Redesigning a minibinder against a putative gamma-glutamylcyclotransferase

The target, a putative gamma-glutamylcyclotransferase from Panicoideae grasses: MNRKPLWLVLFTGHCRFSLRGRVYPAILPVPGHAVNGKVFKGLTDRELHVFDLFEDEEYVKKTVEVSLADTSEKSLVYAYIWANEGDPDLYGEWDYEEWRKVHLKEYLEMTREFMEELGQF

The 69-residue starting design: QPPYRLEPNEDVEILIDFAASNDDDDDDDDAAALAFLNFIRAAARELPDLPDSELAKFLRRKKRAFRAR

In silico complex, binder last:
Amino acid sequence: MNRKPLWLVLFTGHCRFSLRGRVYPAILPVPGHAVNGKVFKGLTDRELHVFDLFEDEEYVKKTVEVSLADTSEKSLVYAYIWANEGDPDLYGEWDYEEWRKVHLKEYLEMTREFMEELGQF
Amino acid sequence: QPPYRLEPNEDVEILIDFAASNDDDDDDDDAAALAFLNFIRAAARELPDLPDSELAKFLRRKKRAFRAR
């Protein structure tokens, strides 16, 4: 069974930006703003290493404080923050509802294809 | 303190950057996050002996598939 707990949190002091030419967002510090997010708990060290390699140099992994949405309790979590604050590709505000309606189906299909390719190693 | 753990690590809590729904019951948001996490976990399990340089090439190629779409 692959279900793991996902925790709804509020990540204050940050915004989620759109990136030209990409469908995924970039999170950066912006005072006075906040974003909703989900936190996963319980990766192994190997899984975290693979996660780091996937995010590559576009992001920097940082320890950040978030608030649990239901209790307001604080927690320290890792977050991938966009590495280039002055990146000309950054714009607007990333729109989850648009992503869900326009990109989610293809995203899930590509993820399944990635899983199939793992069998070729 | 640097993060350090031996098994599934309860202190390894990571924000899923595209999982942005404000609704705890959003099945689409959960499905997207879990699909990504399952891929990461499968790559960690299926590619244990791959040198980091080869693993990074594989992962970077997959990340590029998300671009421009």

The starting design laid a short strand, residues 13 to 15, between target strands, hydrogen bonding to the backbones of the target's Phe40 and Tyr78. An acidic loop led into two helices, which rested against the target's helices around Phe54 and Phe114. All structures here were computed, and every effect on binding came from calculation rather than experiment. Each trial altered the template, meaning the best design so far. Changes always name binder residues.

1. Leu37Val/Asn38Gln altered the first helix, where Leu37 touched the target's Phe40 and Asn38 grazed its Met115. Predicted binding stayed about level, and the template was kept. Valine still reached Phe40 and glutamine remained marginal, so the pair apparently changed little that mattered.

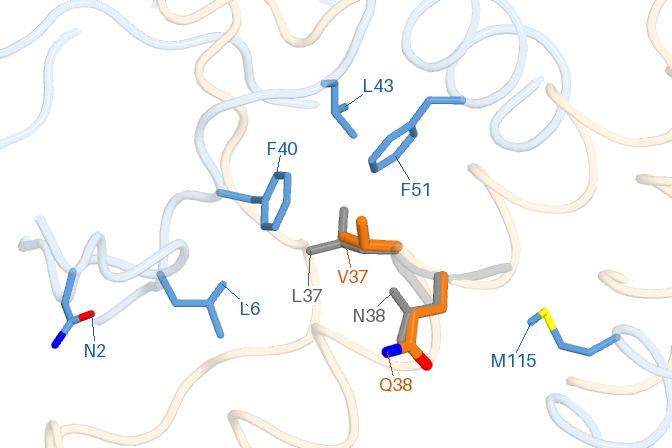
Leu37Val/Asn38Gln near the target's Phe40 and Met115, with old side chains gray, new ones orange and target residues blue. Only one of the repeated predictions is pictured each time, with dashes for its possible hydrogen bonds; the discussion ignores those that don't recur across predictions.

2. Glu46Arg replaced a first-helix residue with no steady target contact. The prediction was essentially a tie, so the change was dropped. Arginine lay against the target's Leu118 and Phe121 and hydrogen bonded to their backbones. Contacts faded elsewhere, including binder Ala35 with target Thr111, perhaps offsetting the gain.

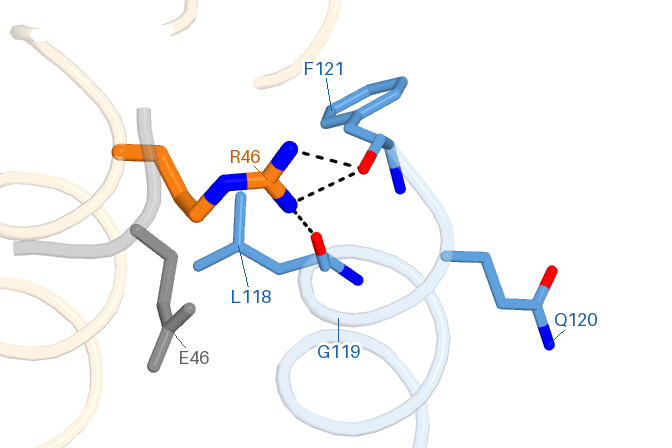
Glu46Arg beside the target's Leu118 and Phe121.

3. Asp24Glu lengthened a loop residue that touched the target's Leu8. The variant was predicted to bind about as well, and the template stood. Glutamate kept that contact and added a salt bridge to target Lys4. Salt bridges between flexible loops often yield little, since water competes for both charges.

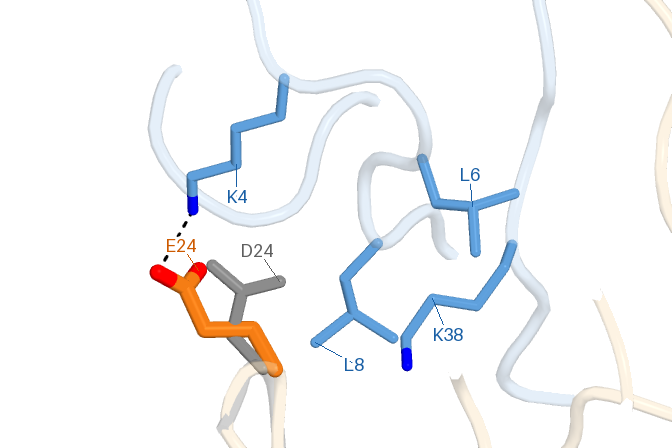
Asp24Glu with the target's Lys4 and Leu8.

4. Ile16Met came just after the binder's strand, where isoleucine touched the target's Phe51 and paired its backbone with target Lys38. It made no clear difference to predicted binding and was set aside. Methionine preserved both interactions and added a backbone hydrogen bond to target Arg16, suggesting that either greasy side chain could serve.

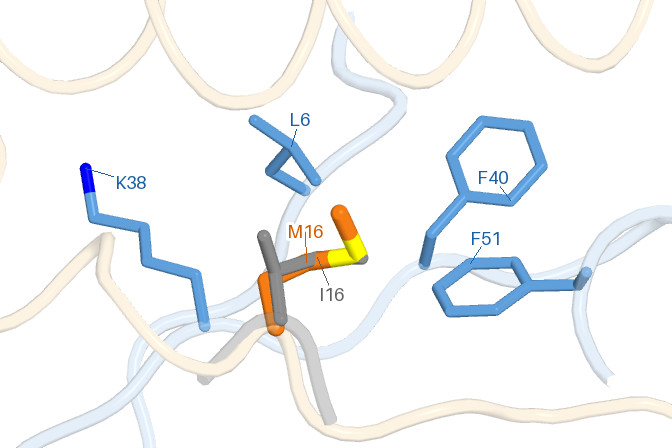
Ile16Met near the target's Lys38 and Phe51.

5. Ala43Leu enlarged a first-helix residue that sat against the target's Leu118. It came out behind in the prediction and was discarded. Leucine touched target Val50 as well as Leu118, so the contacts alone did not explain the loss. Possibly the larger side chain crowded a gap that alanine fitted.

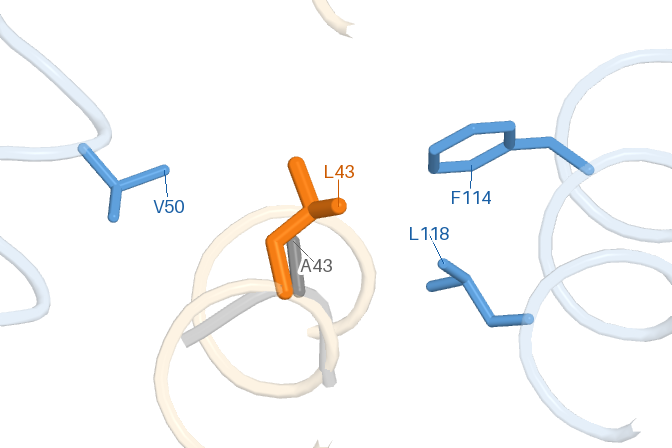
Ala43Leu among the target's Val50, Phe114 and Leu118.

6. Asp30Trp/Pro48Asp altered both ends of the first helix. Asp30 touched the target's Leu6 and formed a salt bridge with its Lys38, while Pro48, in the loop beyond the helix, only brushed target Arg46. The pair was predicted to boost binding and became the template. Tryptophan gave up the salt bridge but spread across target Arg3, Leu6 and Lys38, and Asp48 formed a salt bridge with Arg46. An indole ring can cover leucine and the hydrocarbon stems of basic side chains, but either change, or both, could have supplied the gain.

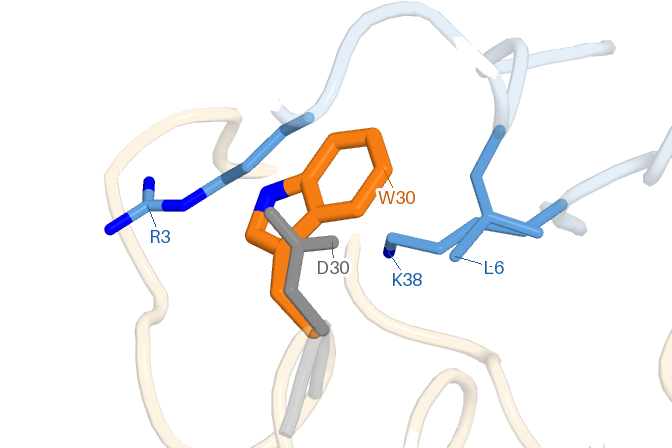
Asp30Trp with the target's Arg3, Leu6 and Lys38.

7. Asp29Ala removed a first-helix charge that paired with the target's Lys38, at a position also touching its Tyr96. Predicted binding held steady, leaving the template in place. Alanine stayed against Tyr96 and hydrogen bonded to it through the backbone. The salt bridge therefore seemed dispensable.

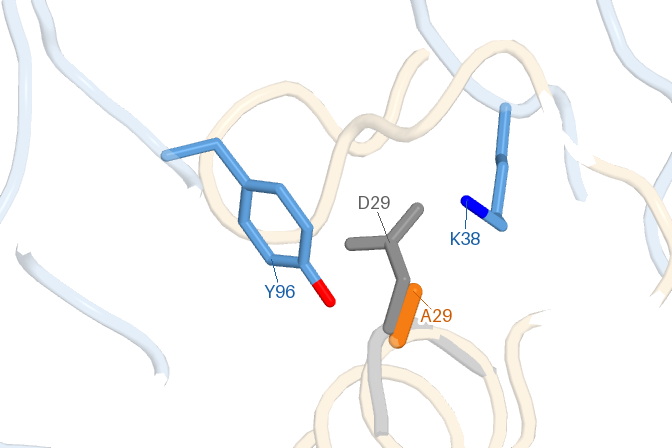
Asp29Ala with the target's Lys38 and Tyr96.

8. Glu13Lys/Leu34Lys introduced two positive charges. In the strand, Glu13 touched the target's Lys41 and Val77, hydrogen bonded to its Ser75 and paired backbones with its Tyr78; in the first helix, Leu34 touched target Leu6. The pair came out even in the prediction and was not kept. Lys13 lost the Ser75 bond but reached target Trp7, while Lys34 scarcely met Leu6. The backbone pairing survived and may have mattered more than either side chain.

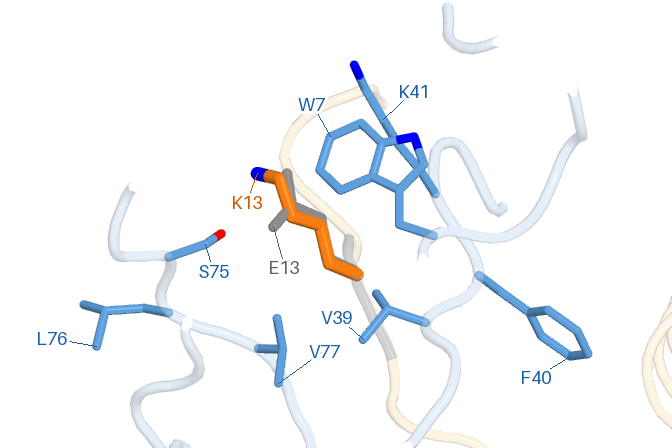
Glu13Lys among the target's Trp7, Lys41, Ser75 and Val77.

9. Asn9Met/Lys63Arg altered two distant sites. Loop residue Asn9 hydrogen bonded to the target's Leu43 and Asp45. Lys63, in the second helix, touched target Tyr24 and Phe54 and formed salt bridges with Glu55 and Glu58. The prediction hardly moved, and the template remained. Methionine made no steady contact, while arginine left Tyr24 and paired with target Asp56 and Glu58. Either both changes were mild or their effects cancelled.

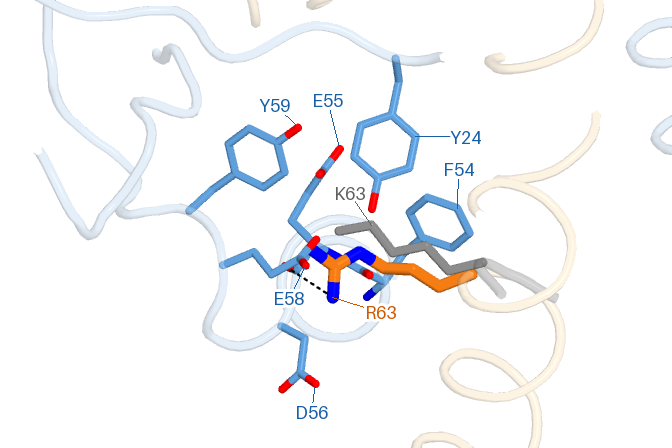
Lys63Arg near the target's Phe54, Glu55, Asp56 and Glu58.

10. Glu13Tyr/Leu37Ala replaced the strand glutamate beside the target's Lys41, Ser75 and Val77, and shortened a leucine that now touched target Leu6 and Phe40. The variant was predicted to bind neither better nor worse and was dropped. Tyrosine exchanged the Ser75 bond for contact with target Val39, and alanine retained only Phe40. Together with the earlier valine, this suggested that position 37 needed little bulk.

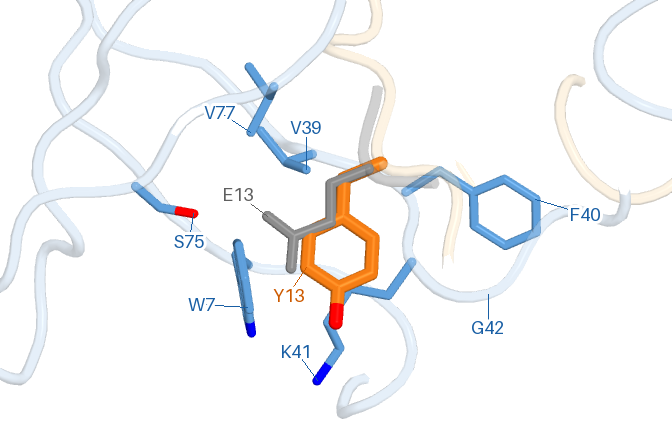
Glu13Tyr among the target's Val39, Lys41 and Val77.

11. Glu7Gln/Glu13Lys removed two negative charges, one in a loop skimming the target's Thr44 and one in the strand, bonded to its Ser75. Predicted binding was much the same, so neither change was carried forward. Glutamine stayed peripheral, and lysine kept contact with target Lys41 and Val77 without the Ser75 bond. That bond again appeared expendable.

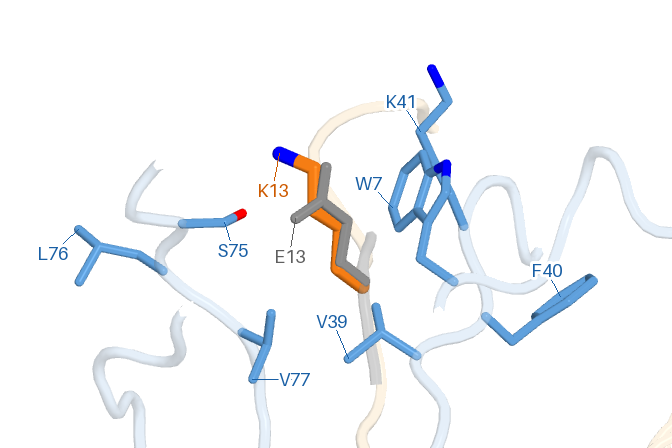
Glu13Lys beside the target's Lys41, Ser75 and Val77.

12. Glu13Asn put a shorter, neutral side chain at the strand position touching the target's Lys41, Ser75 and Val77. It came out ahead in the prediction and became the template. Asparagine left Lys41 and Ser75, touched target Trp7 and Val77, kept the Tyr78 pairing and hydrogen bonded to the backbone of target Gly42. Lysine and tyrosine, although tried only alongside other changes, had also removed the negative charge without gain. Neither made the Gly42 bond, which was thus a plausible source of the benefit.

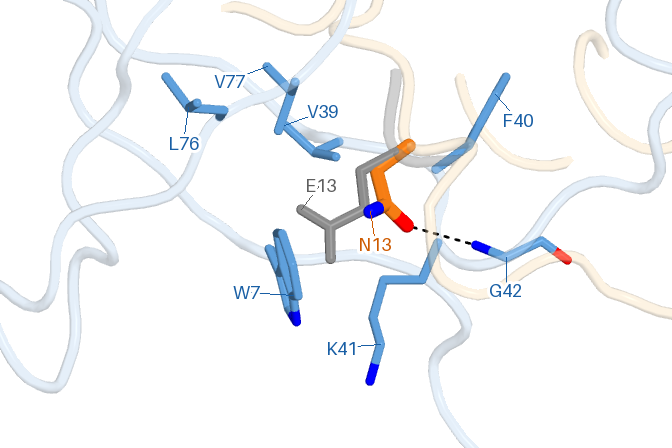
Glu13Asn among the target's Trp7, Gly42 and Val77.

13. Leu15Asp/Leu47Phe replaced two leucines. Strand residue Leu15 nestled among the target's Phe11, Gly37, Val39 and Ala79 and paired backbones with its Tyr78; Leu47, ending the first helix, touched target Leu118 and Phe121. The variant was predicted to bind far worse and was discarded. Phe47 kept its predecessor's contacts, but Asp15 lost the whole pocket and the backbone pairing, and binder Asn9 lost its hydrogen bonds too. A charge in a greasy pocket was the likelier cause, though the pairing of changes left this unproven.

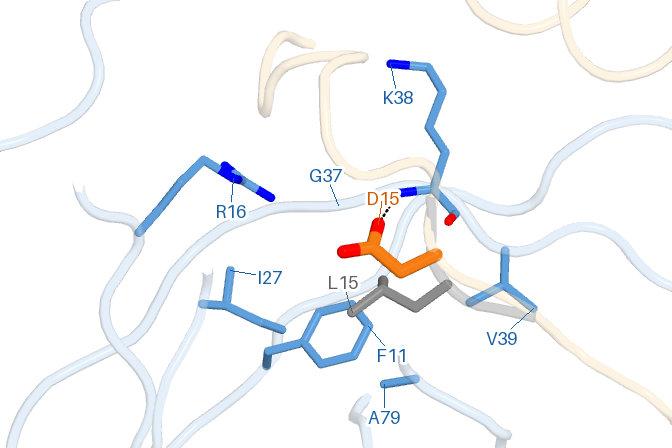
Leu15Asp near the target's Phe11, Gly37, Val39 and Ala79.

14. Ile14Gln/Asp29Lys altered a strand residue lying among the target's Leu48, Phe51, Tyr78 and Tyr80, and the aspartate paired with its Lys38. The pair was predicted to diminish binding, and the template stood. Glutamine kept the aromatic neighbors but placed a polar amide among them, while Lys29 put a like charge near Lys38. Either could have been costly: alanine had shown that removing the charge at 29 was tolerated, but reversing it might not be.

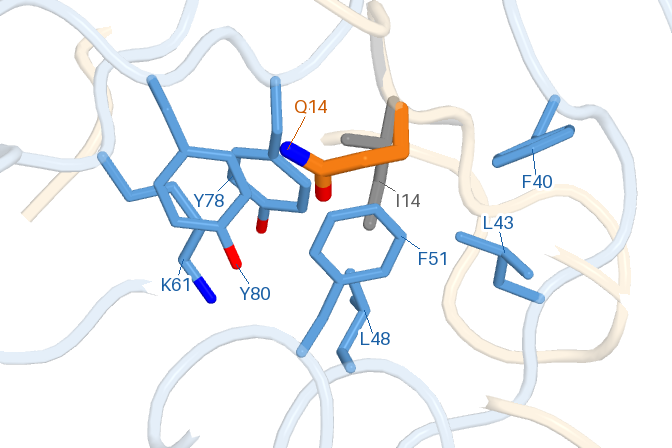
Ile14Gln among the target's Leu48, Phe51, Tyr78 and Tyr80.

15. Leu15Val shortened the strand side chain that touched the target's Phe11, Gly37, Val39 and Ala79. This design fell behind in the prediction and was not kept. Valine preserved the backbone pairing with target Tyr78 but reached only Ala79. Although valine generally suits strands, the pocket apparently needed leucine's reach as well as its greasiness.

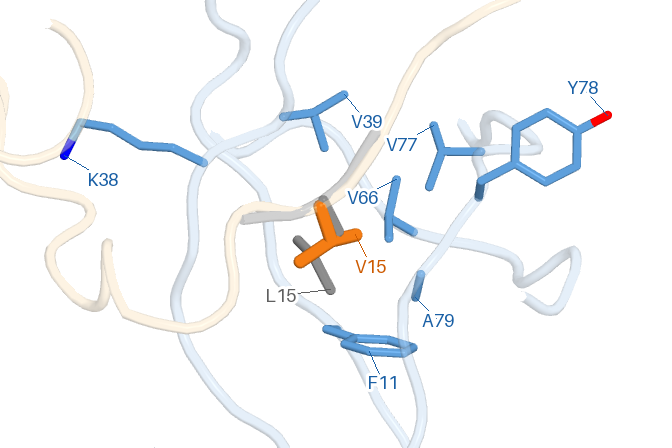
Leu15Val with the target's Phe11, Val39 and Ala79.

16. Lys63Arg, this time alone, replaced the lysine touching the target's Tyr24 and Phe54 and paired with its Glu55 and Glu58. Predicted binding was about unchanged, and the template was retained. Arginine again left Tyr24 and formed salt bridges with target Asp56 and Glu58. This acidic patch seemed to accept either positive side chain.

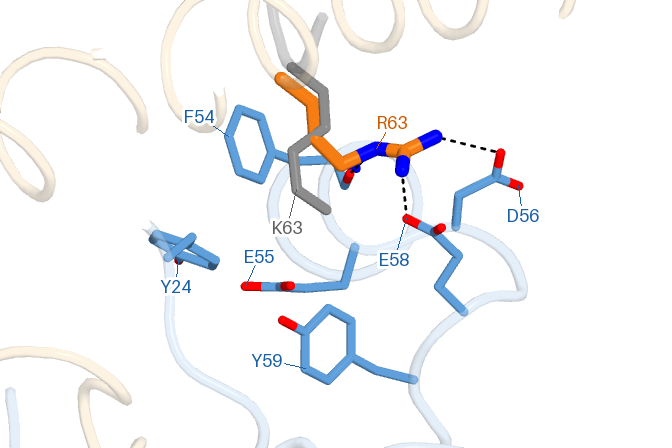
Lys63Arg with the target's Tyr24, Phe54, Asp56 and Glu58.

The best design overall came from trial 12 and carried Glu13Asn/Asp30Trp/Pro48Asp: QPPYRLEPNEDVNILIDFAASNDDDDDDDWAAALAFLNFIRAAARELDDLPDSELAKFLRRKKRAFRAR

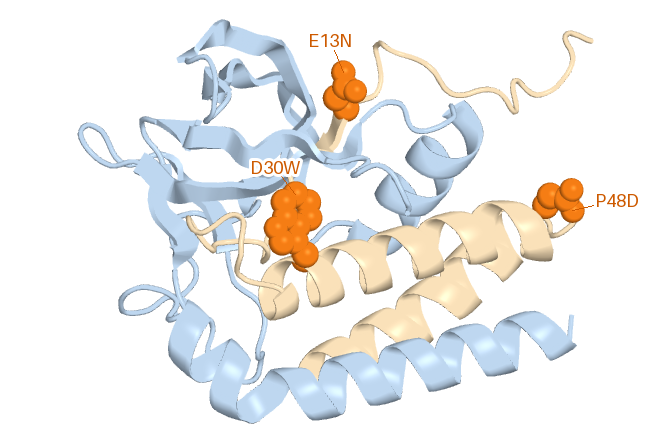
The whole final complex, with the target pale blue, the binder pale orange and side chains that differ from the start as orange spheres.

This design was predicted to bind better than the start, with a confidently modelled interface. Trp30 now lay against the target's Lys4, Leu6 and Lys38, but the Asp48 salt bridge was no longer evident, leaving that residue's contribution uncertain.

The predictions favored a binder strand paired with the target's Phe40 and Tyr78, with leucine at 15 filling the pocket by target Phe11 and Val39. They favored asparagine at 13, within reach of the target's Gly42 backbone, and probably a hydrophobic residue at 14. In the helical region, they favored a small residue at 43, and tryptophan at 30 together with aspartate at 48. Lysine or arginine at 63 suited the acidic patch around target Glu58. Binder Phe36, Phe39, Leu59 and Phe66 covered the hydrophobic surface around target Phe54 and Phe114, but were never varied.

The predictions argued against shortening the side chain at 15 or placing leucine at 43. Less certainly, they disfavored a charge at 15, a polar residue at 14 and a positive charge beside target Lys38. Extra polar contacts from positions 24 and 46 brought no predicted advantage.